The target was a GntR family transcriptional regulator from Alteromonadales, possibly a single domain of it.

Target sequence: MSDAENLLLEKRLRVFLDKDHALRDIIGYLCQNYNVGDKIPSERDLDIEVGYSRTKVREALIRLDCFGYIDISHGKANRLLKSFKAVLE

Starting antibody Fv, with heavy chain (HC) and light chain (LC) each numbered sequentially: VH: EVQLVESGGGLVKPGGSLRLSCAASGFDFYYFLMSWVRQTPEKRLEWVATIAAVKGKQYFPDSVQGRFTISRDNAKNSLYLQMNSLRAEDTAVYYCARDRPQDGGPGLGSWGQGTTVTVSS VL: DIVMTQTPLSLSVTPGQPASISCKSSQSLVNSYGDNRLNWYLQKPGQSPQLLIYLASNRFSGVPDRFSGSGSGTDFTLKISRVEAEDVGVYYCLQYFTFPLTFGGGTKVEIK

Structure prediction before any mutation:
């Protein structure tokens, strides 16, 4: 993925952060507690850990997968692919 | 350095109430689960309550459900345990602990020094 | 509720000798990722508990390599390869698999 494509995706994600408190909070939680390459919590565990509904957690994870920040894998642990630090500043 | 300082313990009669506080420093409190764990006079450790990061969803064992409330003030980096309808079996040293998911690090990895609650006639 | 059974209740060890503590859970502690959600703690006299091992086998930061954890599913072991005077205290296991979180009853380790 080119540097220009990455910057565009980052910019689009920042727009969602302004509008979606659940997404912003989940990103902050993941950034604080995980590094690139780490296993991140399942939907069920993340629901428990941050206290948002299963639906809001799922929506956030799907979006992060689409932007290439996480890898959602069936039968395997979800993993962090890119740092959120640039998005959170 | 992570620091957790409990306060508010004391002697209280059965049926009474007490509020414990825990002052946290050295980490970004908003993004961590926080827990209370108590140690009985028999030296048994018992989980008492957990409050989720961010939204603050509360979790309790049956033994204290409905009598205890856990809360957090993220602006003051403070954790609270409100204990009502106290019983003799609630006598213990109460520890504040920083809790986080196993996959992102150790759960209950940092503990305060504890505050003593004695429930006695 | 998951019951955690620790054995032995107490252990008297000659300095420099190994020690082994068992923790058994009433059900599997393996999560969907294959990780065993079992922690070990040491409470030294007059102190609060301190984390030694998490996820059954990972040493927490600053913990000497003479401490090791092993096991999976329902059977877990903490080993101390050479017990030192500073290792005296009560050892607890904790399951962090599901609420309510539950501890073992403790194992007191003393120097002979």
């Amino acid at each position: 993925m080119s540097d220009a494509e990455n910057l565009l995706l980052e910019k689009r994600l920042r727009v969602f952060l302004d509008k979606d408190h659940a997404l912003r909070d989940i990103i902050g939680y993941l950034c604080q507690n995980y590094n690139v390459g780490d296993k991140i919590p399942s939907e069920r565990d993340l629901d428990i850990e941050v206290g948002y509904s299963r639906t809001k957690v799922r929506e956030a994870l799907i979006r992060l997968d689409c932007f290439g920040y996480i890898d959602i894998s069936h039968g395997k642990a979800n993993r962090l692919l890119k740092s959120f630090k640039a998005v959170l500043e | 350095e992570v620091q957790l300082v409990e306060s508010g313990g004391g002697l209280v009669k059965p049926g009474g109430s007490l509020r414990l506080s825990c002052a946290a420093s050295g980490f970004d409190f908003y993004y961590f689960l926080m827990s209370w764990v108590r140690q009985t006079p028999e030296k048994r450790l018992e989980w008492v309550a957990t409050i989720a990061a961010v939204k603050g969803k509360q979790y309790f064992p049956d033994s204290v459900q409905g009598r205890f409330t856990i809360s957090r003030d993220n602006a003051k980096n403070s954790l609270y345990l409100q204990m009502n309808s106290l019983r003799a079996e609630d006598t213990a040293v109460y520890y504040c602990a920083r809790d986080r998911p196993q996959d992102g690090g150790p759960g209950l990895g940092s503990w305060g020094q504890g505050t003593t609650v004695t429930v006695s006639s | 509720d998951i019951v955690m059974t620790q054995t032995p209740l107490s252990l008297s060890v000659t300095p420099g000798q190994p020690a082994s503590i068992s923790c058994k859970s009433s059900q599997s502690l393996v999560n969907s990722y294959g990780d065993n959600r079992l922690n070990w703690y040491l409470q030294k006299p007059g102190q609060s508990p301190q984390l030694l091992i998490y996820l059954a086998s990972n040493r927490f930061s600053g913990v000497p390599d003479r401490f090791s954890g092993s096991g999976s599913g329902t059977d877990f072991t903490l080993k101390i390869s050479r017990v030192e005077a500073e290792d005296v205290g009560v050892y607890y296991c904790l399951q962090y698999f599901t609420f309510p979180l539950t501890f073992g009853g403790g194992t007191k380790v003393e120097i002979k």

All structures and binding outcomes here came from computed models of the complex, and none was measured.

## Trial 1: HC Tyr31

Changing HC Tyr31 to Gln brought a steep decline in predicted affinity from the starting design. The tyrosine had packed against target Gly28, Tyr29 and Gln32, with a backbone hydrogen bond to target Asn33. The variant could not be placed reliably, suggesting that this helical surface needed a broad ring. The starting design remained the current lead.

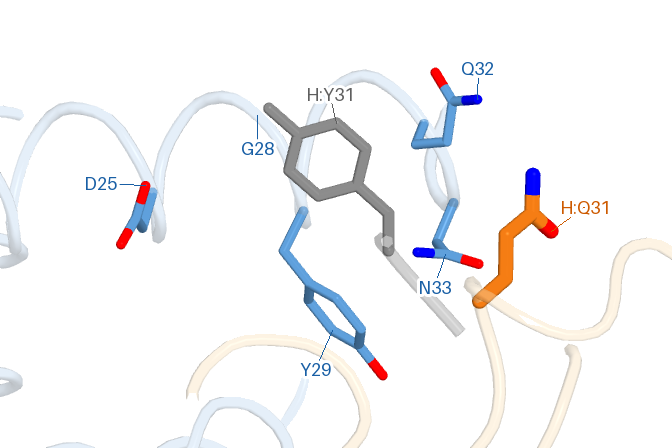
HC Tyr31 to Gln near target Gly28, Tyr29 and Gln32, with the old side chain gray, the new one orange and target residues blue. These views use one predicted model apiece and draw its polar contacts as dashes; the text follows the consensus of the predictions, so the two can differ.

## Trial 2: HC Tyr59

Introduced into the current lead, HC Tyr59 to Arg loosened predicted binding. The tyrosine had both rested on target Ile48 and hydrogen-bonded to its backbone. Arginine was probably a poor partner for that hydrophobic side chain, though its modelled position was too uncertain to tell.

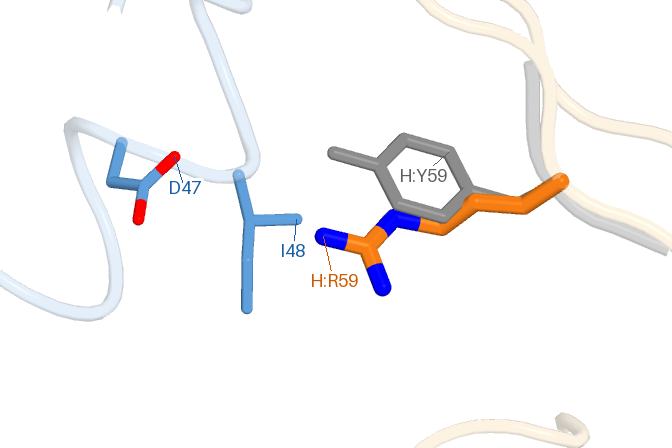
HC Tyr59 to Arg, overlaid on the earlier pose beside target Asp47 and Ile48.

## Trial 3: HC Arg100

With HC Arg100 to Ile, the variant was expected to bind about as well as the current lead. A hydrogen bond to the backbone of target Asn33 disappeared, as did HC Pro101's packing on target Tyr29. Apparently neither was essential here, but with nothing gained, Arg100 stayed.

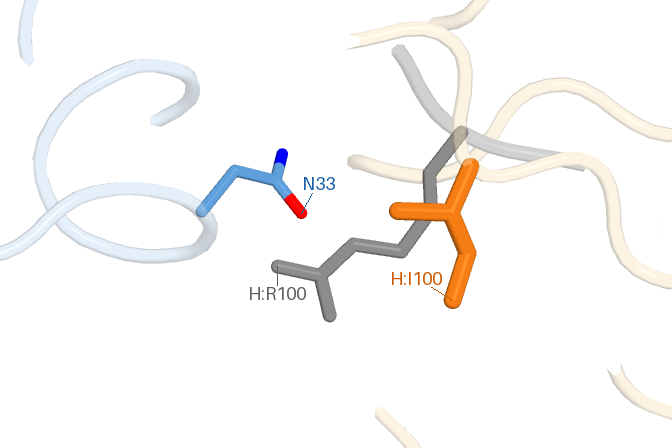
HC Arg100 to Ile beside target Asn33.

## Trial 4: HC Gln102 and LC Tyr33

HC Gln102 to Arg, together with LC Tyr33 to Asp, moved predicted binding upward, and both were kept. The arginine grazed target Gln32, Asn33 and Asn35, where glutamine had made no lasting contact.

LC Tyr33 had hydrogen-bonded to the backbone of target Ile40, Ser42 and Asn78 and packed on Ser42 and Ala77. Aspartate traded these for a backbone hydrogen bond to target Lys39, whose positive charge may have suited it. Elsewhere, LC Asn31 gained a hydrogen bond to target Asp45, and HC Pro101 lost its packing on target Tyr29. Neither mutation could be credited alone.

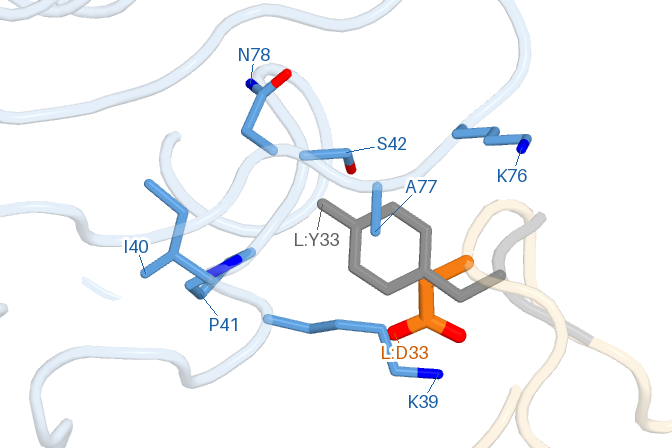
LC Tyr33 to Asp near target Lys39, Ile40, Ser42, Ala77 and Asn78.

## Trial 5: HC Asp28, HC Phe32 and LC Phe99

Combining HC Asp28 to Tyr, HC Phe32 to Val and LC Phe99 to Ile lowered predicted affinity relative to the current lead. The new tyrosine packed on target Gln32, which aspartate had only brushed. However, valine gave up light contact with target Gln32 and Asn33, and isoleucine lost the packing on target Ile48. The smaller side chains may have lacked the reach of the rings.

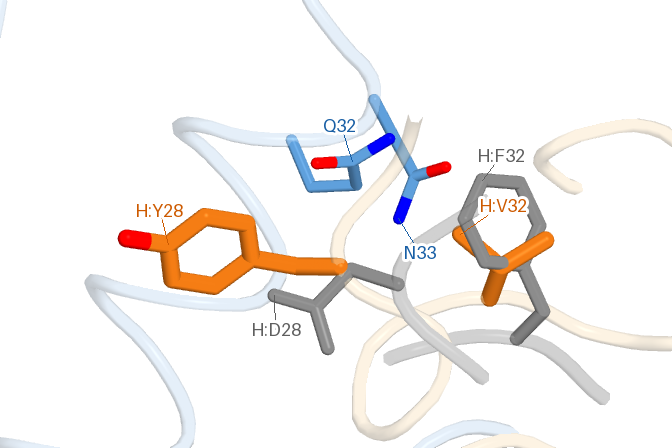
HC Phe32 to Val and HC Asp28 to Tyr beside target Gln32 and Asn33.

## Trial 6: HC Asp28, HC Arg102 and LC Asp35

Built into the current lead, HC Asp28 to His, HC Arg102 to His and LC Asp35 to Leu weakened modelled binding. HC His28 packed on target Gln32, while HC His102 packed on target Tyr34 and Pro41 and hydrogen-bonded to Glu49. But leucine could not keep the salt bridge to target Lys39, and LC Asn31 and Arg37 both let go of target Asp45. Those polar losses plausibly outweighed the gains.

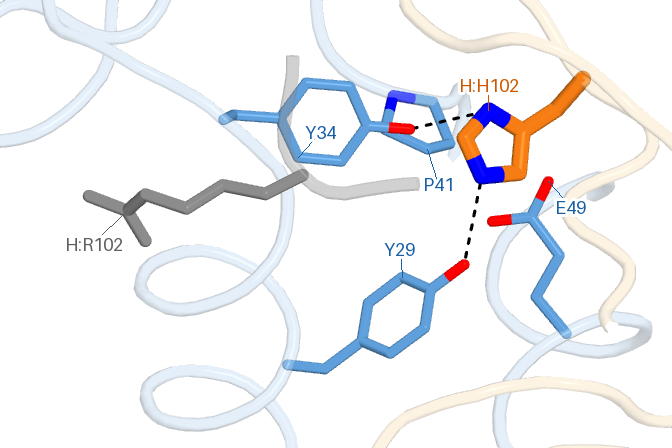
HC Arg102 to His near target Tyr34, Pro41 and Glu49, with the old binder overlaid on the new pose.

## Trial 7: HC Arg102

Given HC Arg102 to Leu, the variant was expected to fall far short of the current lead. No dependable pose emerged, and the arginine's faint contacts with target Gln32, Asn33 and Asn35 hardly explained so large a drop.

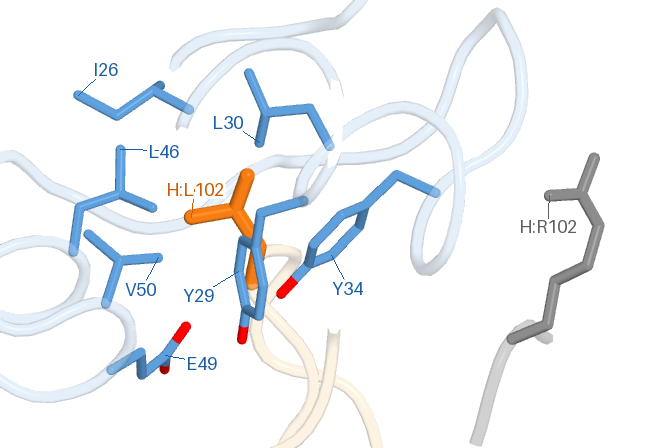
HC Arg102 to Leu, overlaid on the earlier pose near target Tyr29, Tyr34 and Glu49.

## Trial 8: HC Lys55

For HC Lys55 to Gln, predicted binding went up, and the variant became the current lead. Glutamine preserved the backbone-to-backbone hydrogen bond with target Val50 and the packing on Gly51 and Tyr52. It also added a hydrogen bond to target Tyr52, the likely source of the gain. An amide can both donate and accept such bonds, whereas lysine's tip only donates.

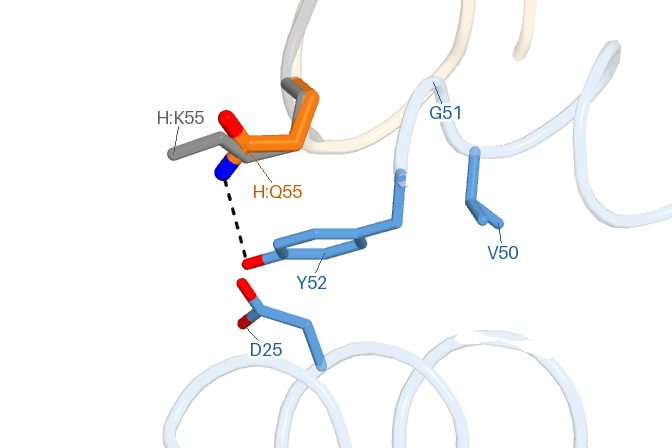
HC Lys55 to Gln beside target Val50, Gly51 and Tyr52.

## Trial 9: HC Gln55 and Pro101

Predicted affinity declined from the current lead with HC Gln55 to Leu and HC Pro101 to Leu. HC Leu55 kept the backbone bond and packing but could not hydrogen-bond to target Tyr52. HC Leu101 only skimmed target Asn33, where proline had packed on Asn33 and Tyr34. The bond from LC Asn31 to target Asp45 also went, so the cost may have had several sources.

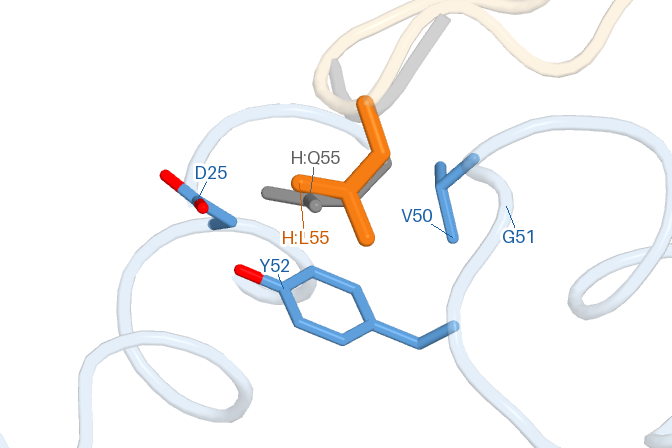
HC Gln55 to Leu beside target Val50, Gly51 and Tyr52.

## Trial 10: HC Asp99

Placed in the current lead, HC Asp99 to Thr tightened predicted binding and was carried forward. Neither residue made steady contact with the target. Elsewhere, LC Asp33 gained packing on target Lys39, and HC Arg102 lost a hydrogen bond to the backbone of target Gln32. The benefit was presumably indirect, perhaps through the shape or charge of the CDR-H3 loop.

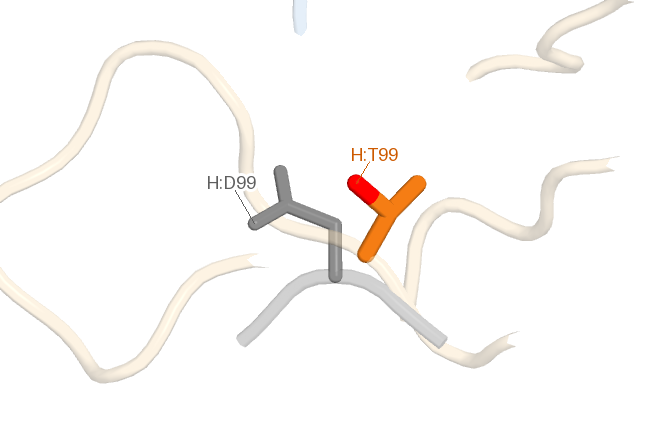
HC Asp99 to Thr, with no target residue close enough to draw.

## Trial 11: HC Asp28, Phe32 and Gln55

With HC Asp28 to Asn, HC Phe32 to Tyr and HC Gln55 to Met, the variant was expected to trail the current lead badly. In the lead, HC Asp28 and Phe32 packed on target Gln32 and Asn33 respectively, but their replacements made only glancing contact. Methionine added packing on target Val50 yet, like leucine, lost the hydrogen bond to Tyr52. That fitted a preference for an amide, although the other mutations may have shared the blame.

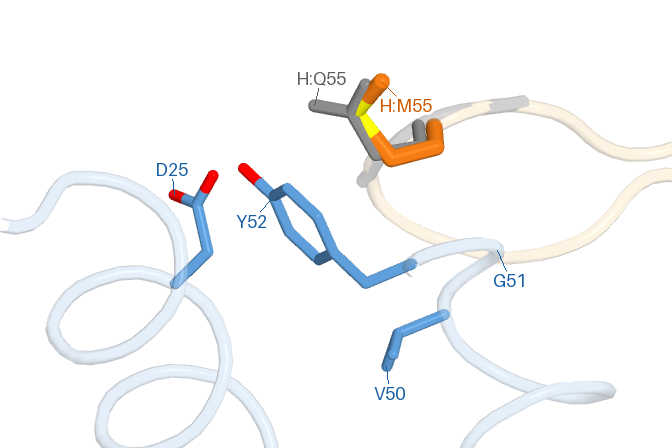
HC Gln55 to Met beside target Val50, Gly51 and Tyr52.

## Trial 12: HC Tyr31 and LC Phe99

HC Tyr31 to Asn, paired with LC Phe99 to Leu, sent predicted binding sharply downward. Asparagine retained most of the tyrosine's contacts but missed target Gly28, and HC Tyr30 stopped packing on target Asp25. Leucine, like isoleucine earlier, lost target Ile48. New contacts elsewhere, including a backbone hydrogen bond from HC Gly105 to target Glu49, apparently could not replace the rings.

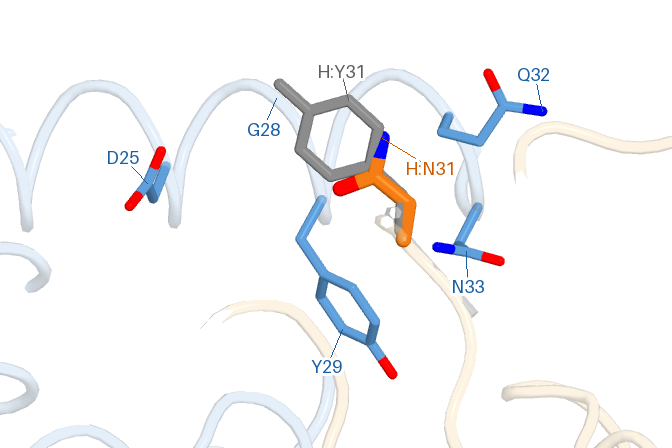
HC Tyr31 to Asn near target Asp25, Gly28, Tyr29 and Gln32.

## Trial 13: HC Ala52, Lys57 and Pro106

HC Ala52 to Ser, HC Lys57 to Arg and HC Pro106 to Thr together improved predicted affinity, giving a new current lead. In the previous lead, the lysine had only packed on target Gly51. Arginine's branched, charged tip added a salt bridge to target Asp47 and hydrogen bonds to the backbone of Gly51 and Tyr52.

Serine turned a light touch on target Val50 into packing, and threonine just reached target Ile48. HC Pro101 also gained contacts with target Asn33 and Tyr34, while LC Asp33 lost its packing on target Lys39. The arginine offered the most visible explanation, but was never tested alone.

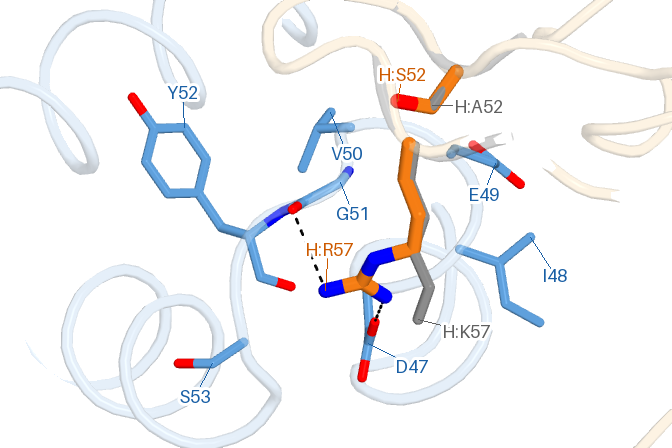
HC Lys57 to Arg and HC Ala52 to Ser near target Asp47, Val50, Gly51 and Tyr52.

## Trial 14: HC Leu33

Added to the current lead, HC Leu33 to Phe greatly loosened predicted binding. Leucine had packed on target Tyr29 and Glu49, but phenylalanine kept only Glu49, and HC Arg57 lost its bond to the backbone of target Tyr52. The ring was probably too bulky for this spot.

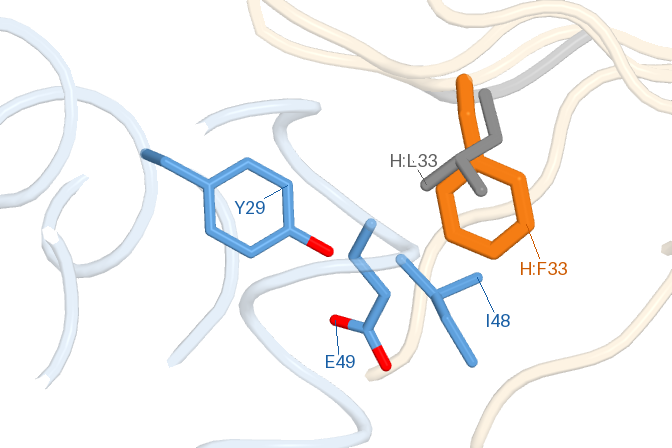
HC Leu33 to Phe beside target Tyr29, Ile48 and Glu49.

## Trial 15: HC Tyr59 and Arg102

Given HC Tyr59 to Ala and HC Arg102 to Ser, the variant was expected to fall short of the current lead. Alanine lost both the packing and the hydrogen bond at target Ile48. HC Arg102 had by now settled against target Tyr34 and formed a salt bridge with Asp38, whereas serine only brushed Tyr34. Both replacements seemed too short.

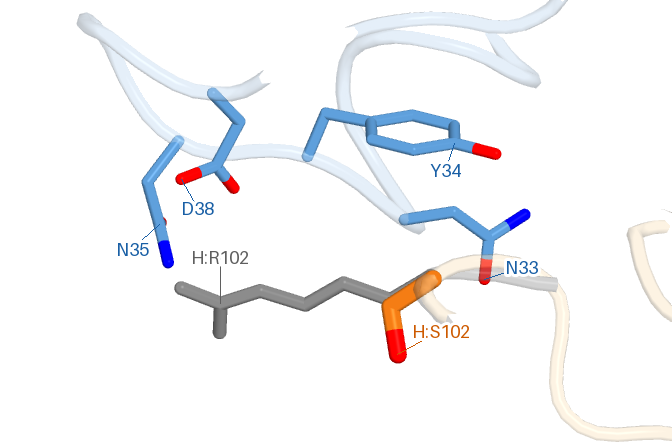
HC Arg102 to Ser near target Tyr34 and Asp38.

## Trial 16: HC Tyr59

For HC Tyr59 to Gly, predicted binding moved downward. Glycine made no lasting contact with target Ile48. Together with the arginine and alanine variants, this suggested that the site favored tyrosine's pairing of a ring for packing with a hydroxyl for hydrogen bonding.

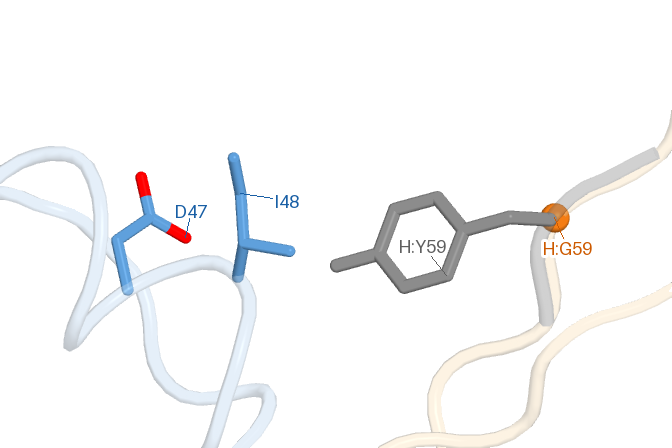
HC Tyr59 to Gly beside target Asp47 and Ile48.

## Trial 17: HC Pro101

HC Pro101 to Phe caused a large decline in predicted affinity. Proline had packed on target Tyr29 and Asn33 and made a backbone hydrogen bond to Tyr34. Phenylalanine lay against target Ile48 instead. HC Arg102 shifted from target Asp38 toward Pro41 and Glu49, and HC Tyr31 and Tyr59 lost their hydrogen bonds. As the leucine variant had hinted, compact, rigid proline probably held the loop in place.

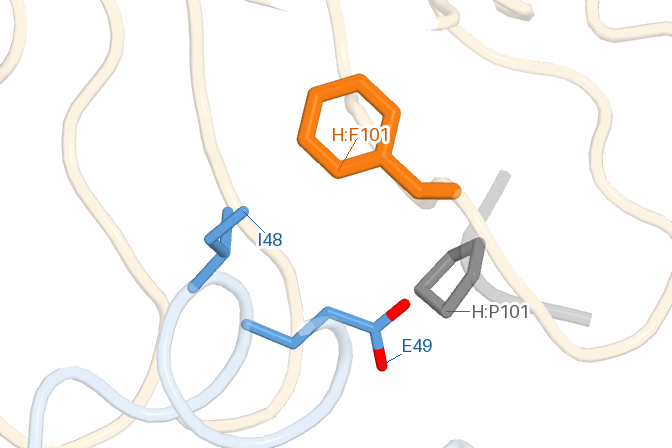
HC Pro101 to Phe near target Ile48 and Glu49, with the old binder overlaid on the new pose.

## Trial 18: HC Tyr31, HC Arg102 and LC Arg37

Introduced into the current lead, HC Tyr31 to Trp, HC Arg102 to Pro and LC Arg37 to Lys weakened modelled binding. Tryptophan kept the tyrosine's contacts and also reached target Asp25. But proline lost target Tyr34 and Asp38, and lysine only grazed target Asp45. The broken salt bridges were the likelier cause, leaving tryptophan's own effect unresolved.

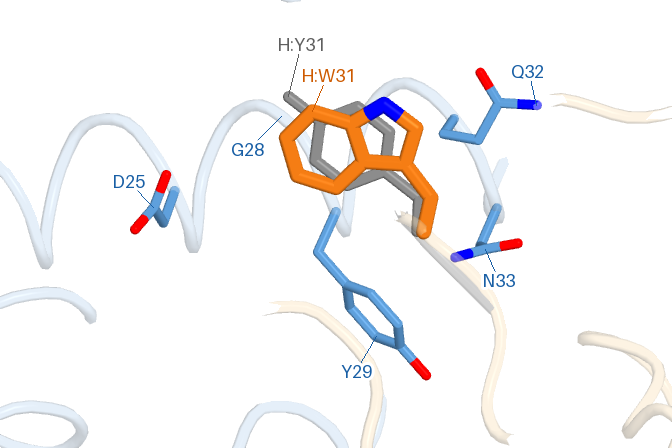
HC Tyr31 to Trp near target Asp25, Gly28, Tyr29 and Gln32.

## The final design

The best design was the one from trial 13, with a confidently modelled interface and predicted binding far above the starting design's. It carried HC Ser52, Gln55, Arg57, Thr99, Arg102 and Thr106, plus LC Asp33.

Final sequence: VH: EVQLVESGGGLVKPGGSLRLSCAASGFDFYYFLMSWVRQTPEKRLEWVATISAVQGRQYFPDSVQGRFTISRDNAKNSLYLQMNSLRAEDTAVYYCARTRPRDGGTGLGSWGQGTTVTVSS VL: DIVMTQTPLSLSVTPGQPASISCKSSQSLVNSDGDNRLNWYLQKPGQSPQLLIYLASNRFSGVPDRFSGSGSGTDFTLKISRVEAEDVGVYYCLQYFTFPLTFGGGTKVEIK

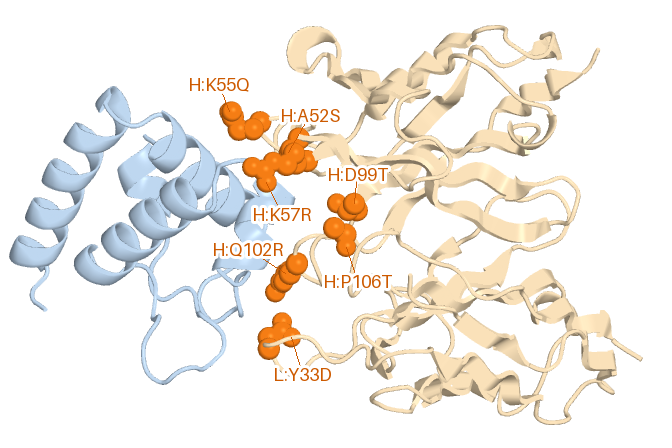
The final complex, with the target pale blue, the binder pale orange and side chains that differ from the start as orange spheres.

## What this target wants from a binder

The predictions favored aromatic rings on two helical patches: HC Tyr31 across target Gly28, Tyr29 and Gln32, and HC Tyr59 and LC Phe99 on target Ile48. Around target Tyr29, they preferred the more compact HC Leu33 and Pro101.

Along target Val50 to Tyr52, they favored polar side chains able to pack and hydrogen-bond, namely HC Gln55 and Arg57. The best model also paired opposite charges: HC Arg57 with target Asp47, HC Arg102 with target Asp38, LC Arg37 with target Asp45, and LC Asp35 with target Lys39. Just off the interface, threonine was preferred to aspartate at HC position 99.

The changes to avoid, on these predictions, were removing the rings on those helical patches, adding bulk at HC positions 33 or 101, and putting leucine at HC position 102. Variants that gave up the salt bridges or the amide at HC position 55 also fared worse, though always with other mutations present.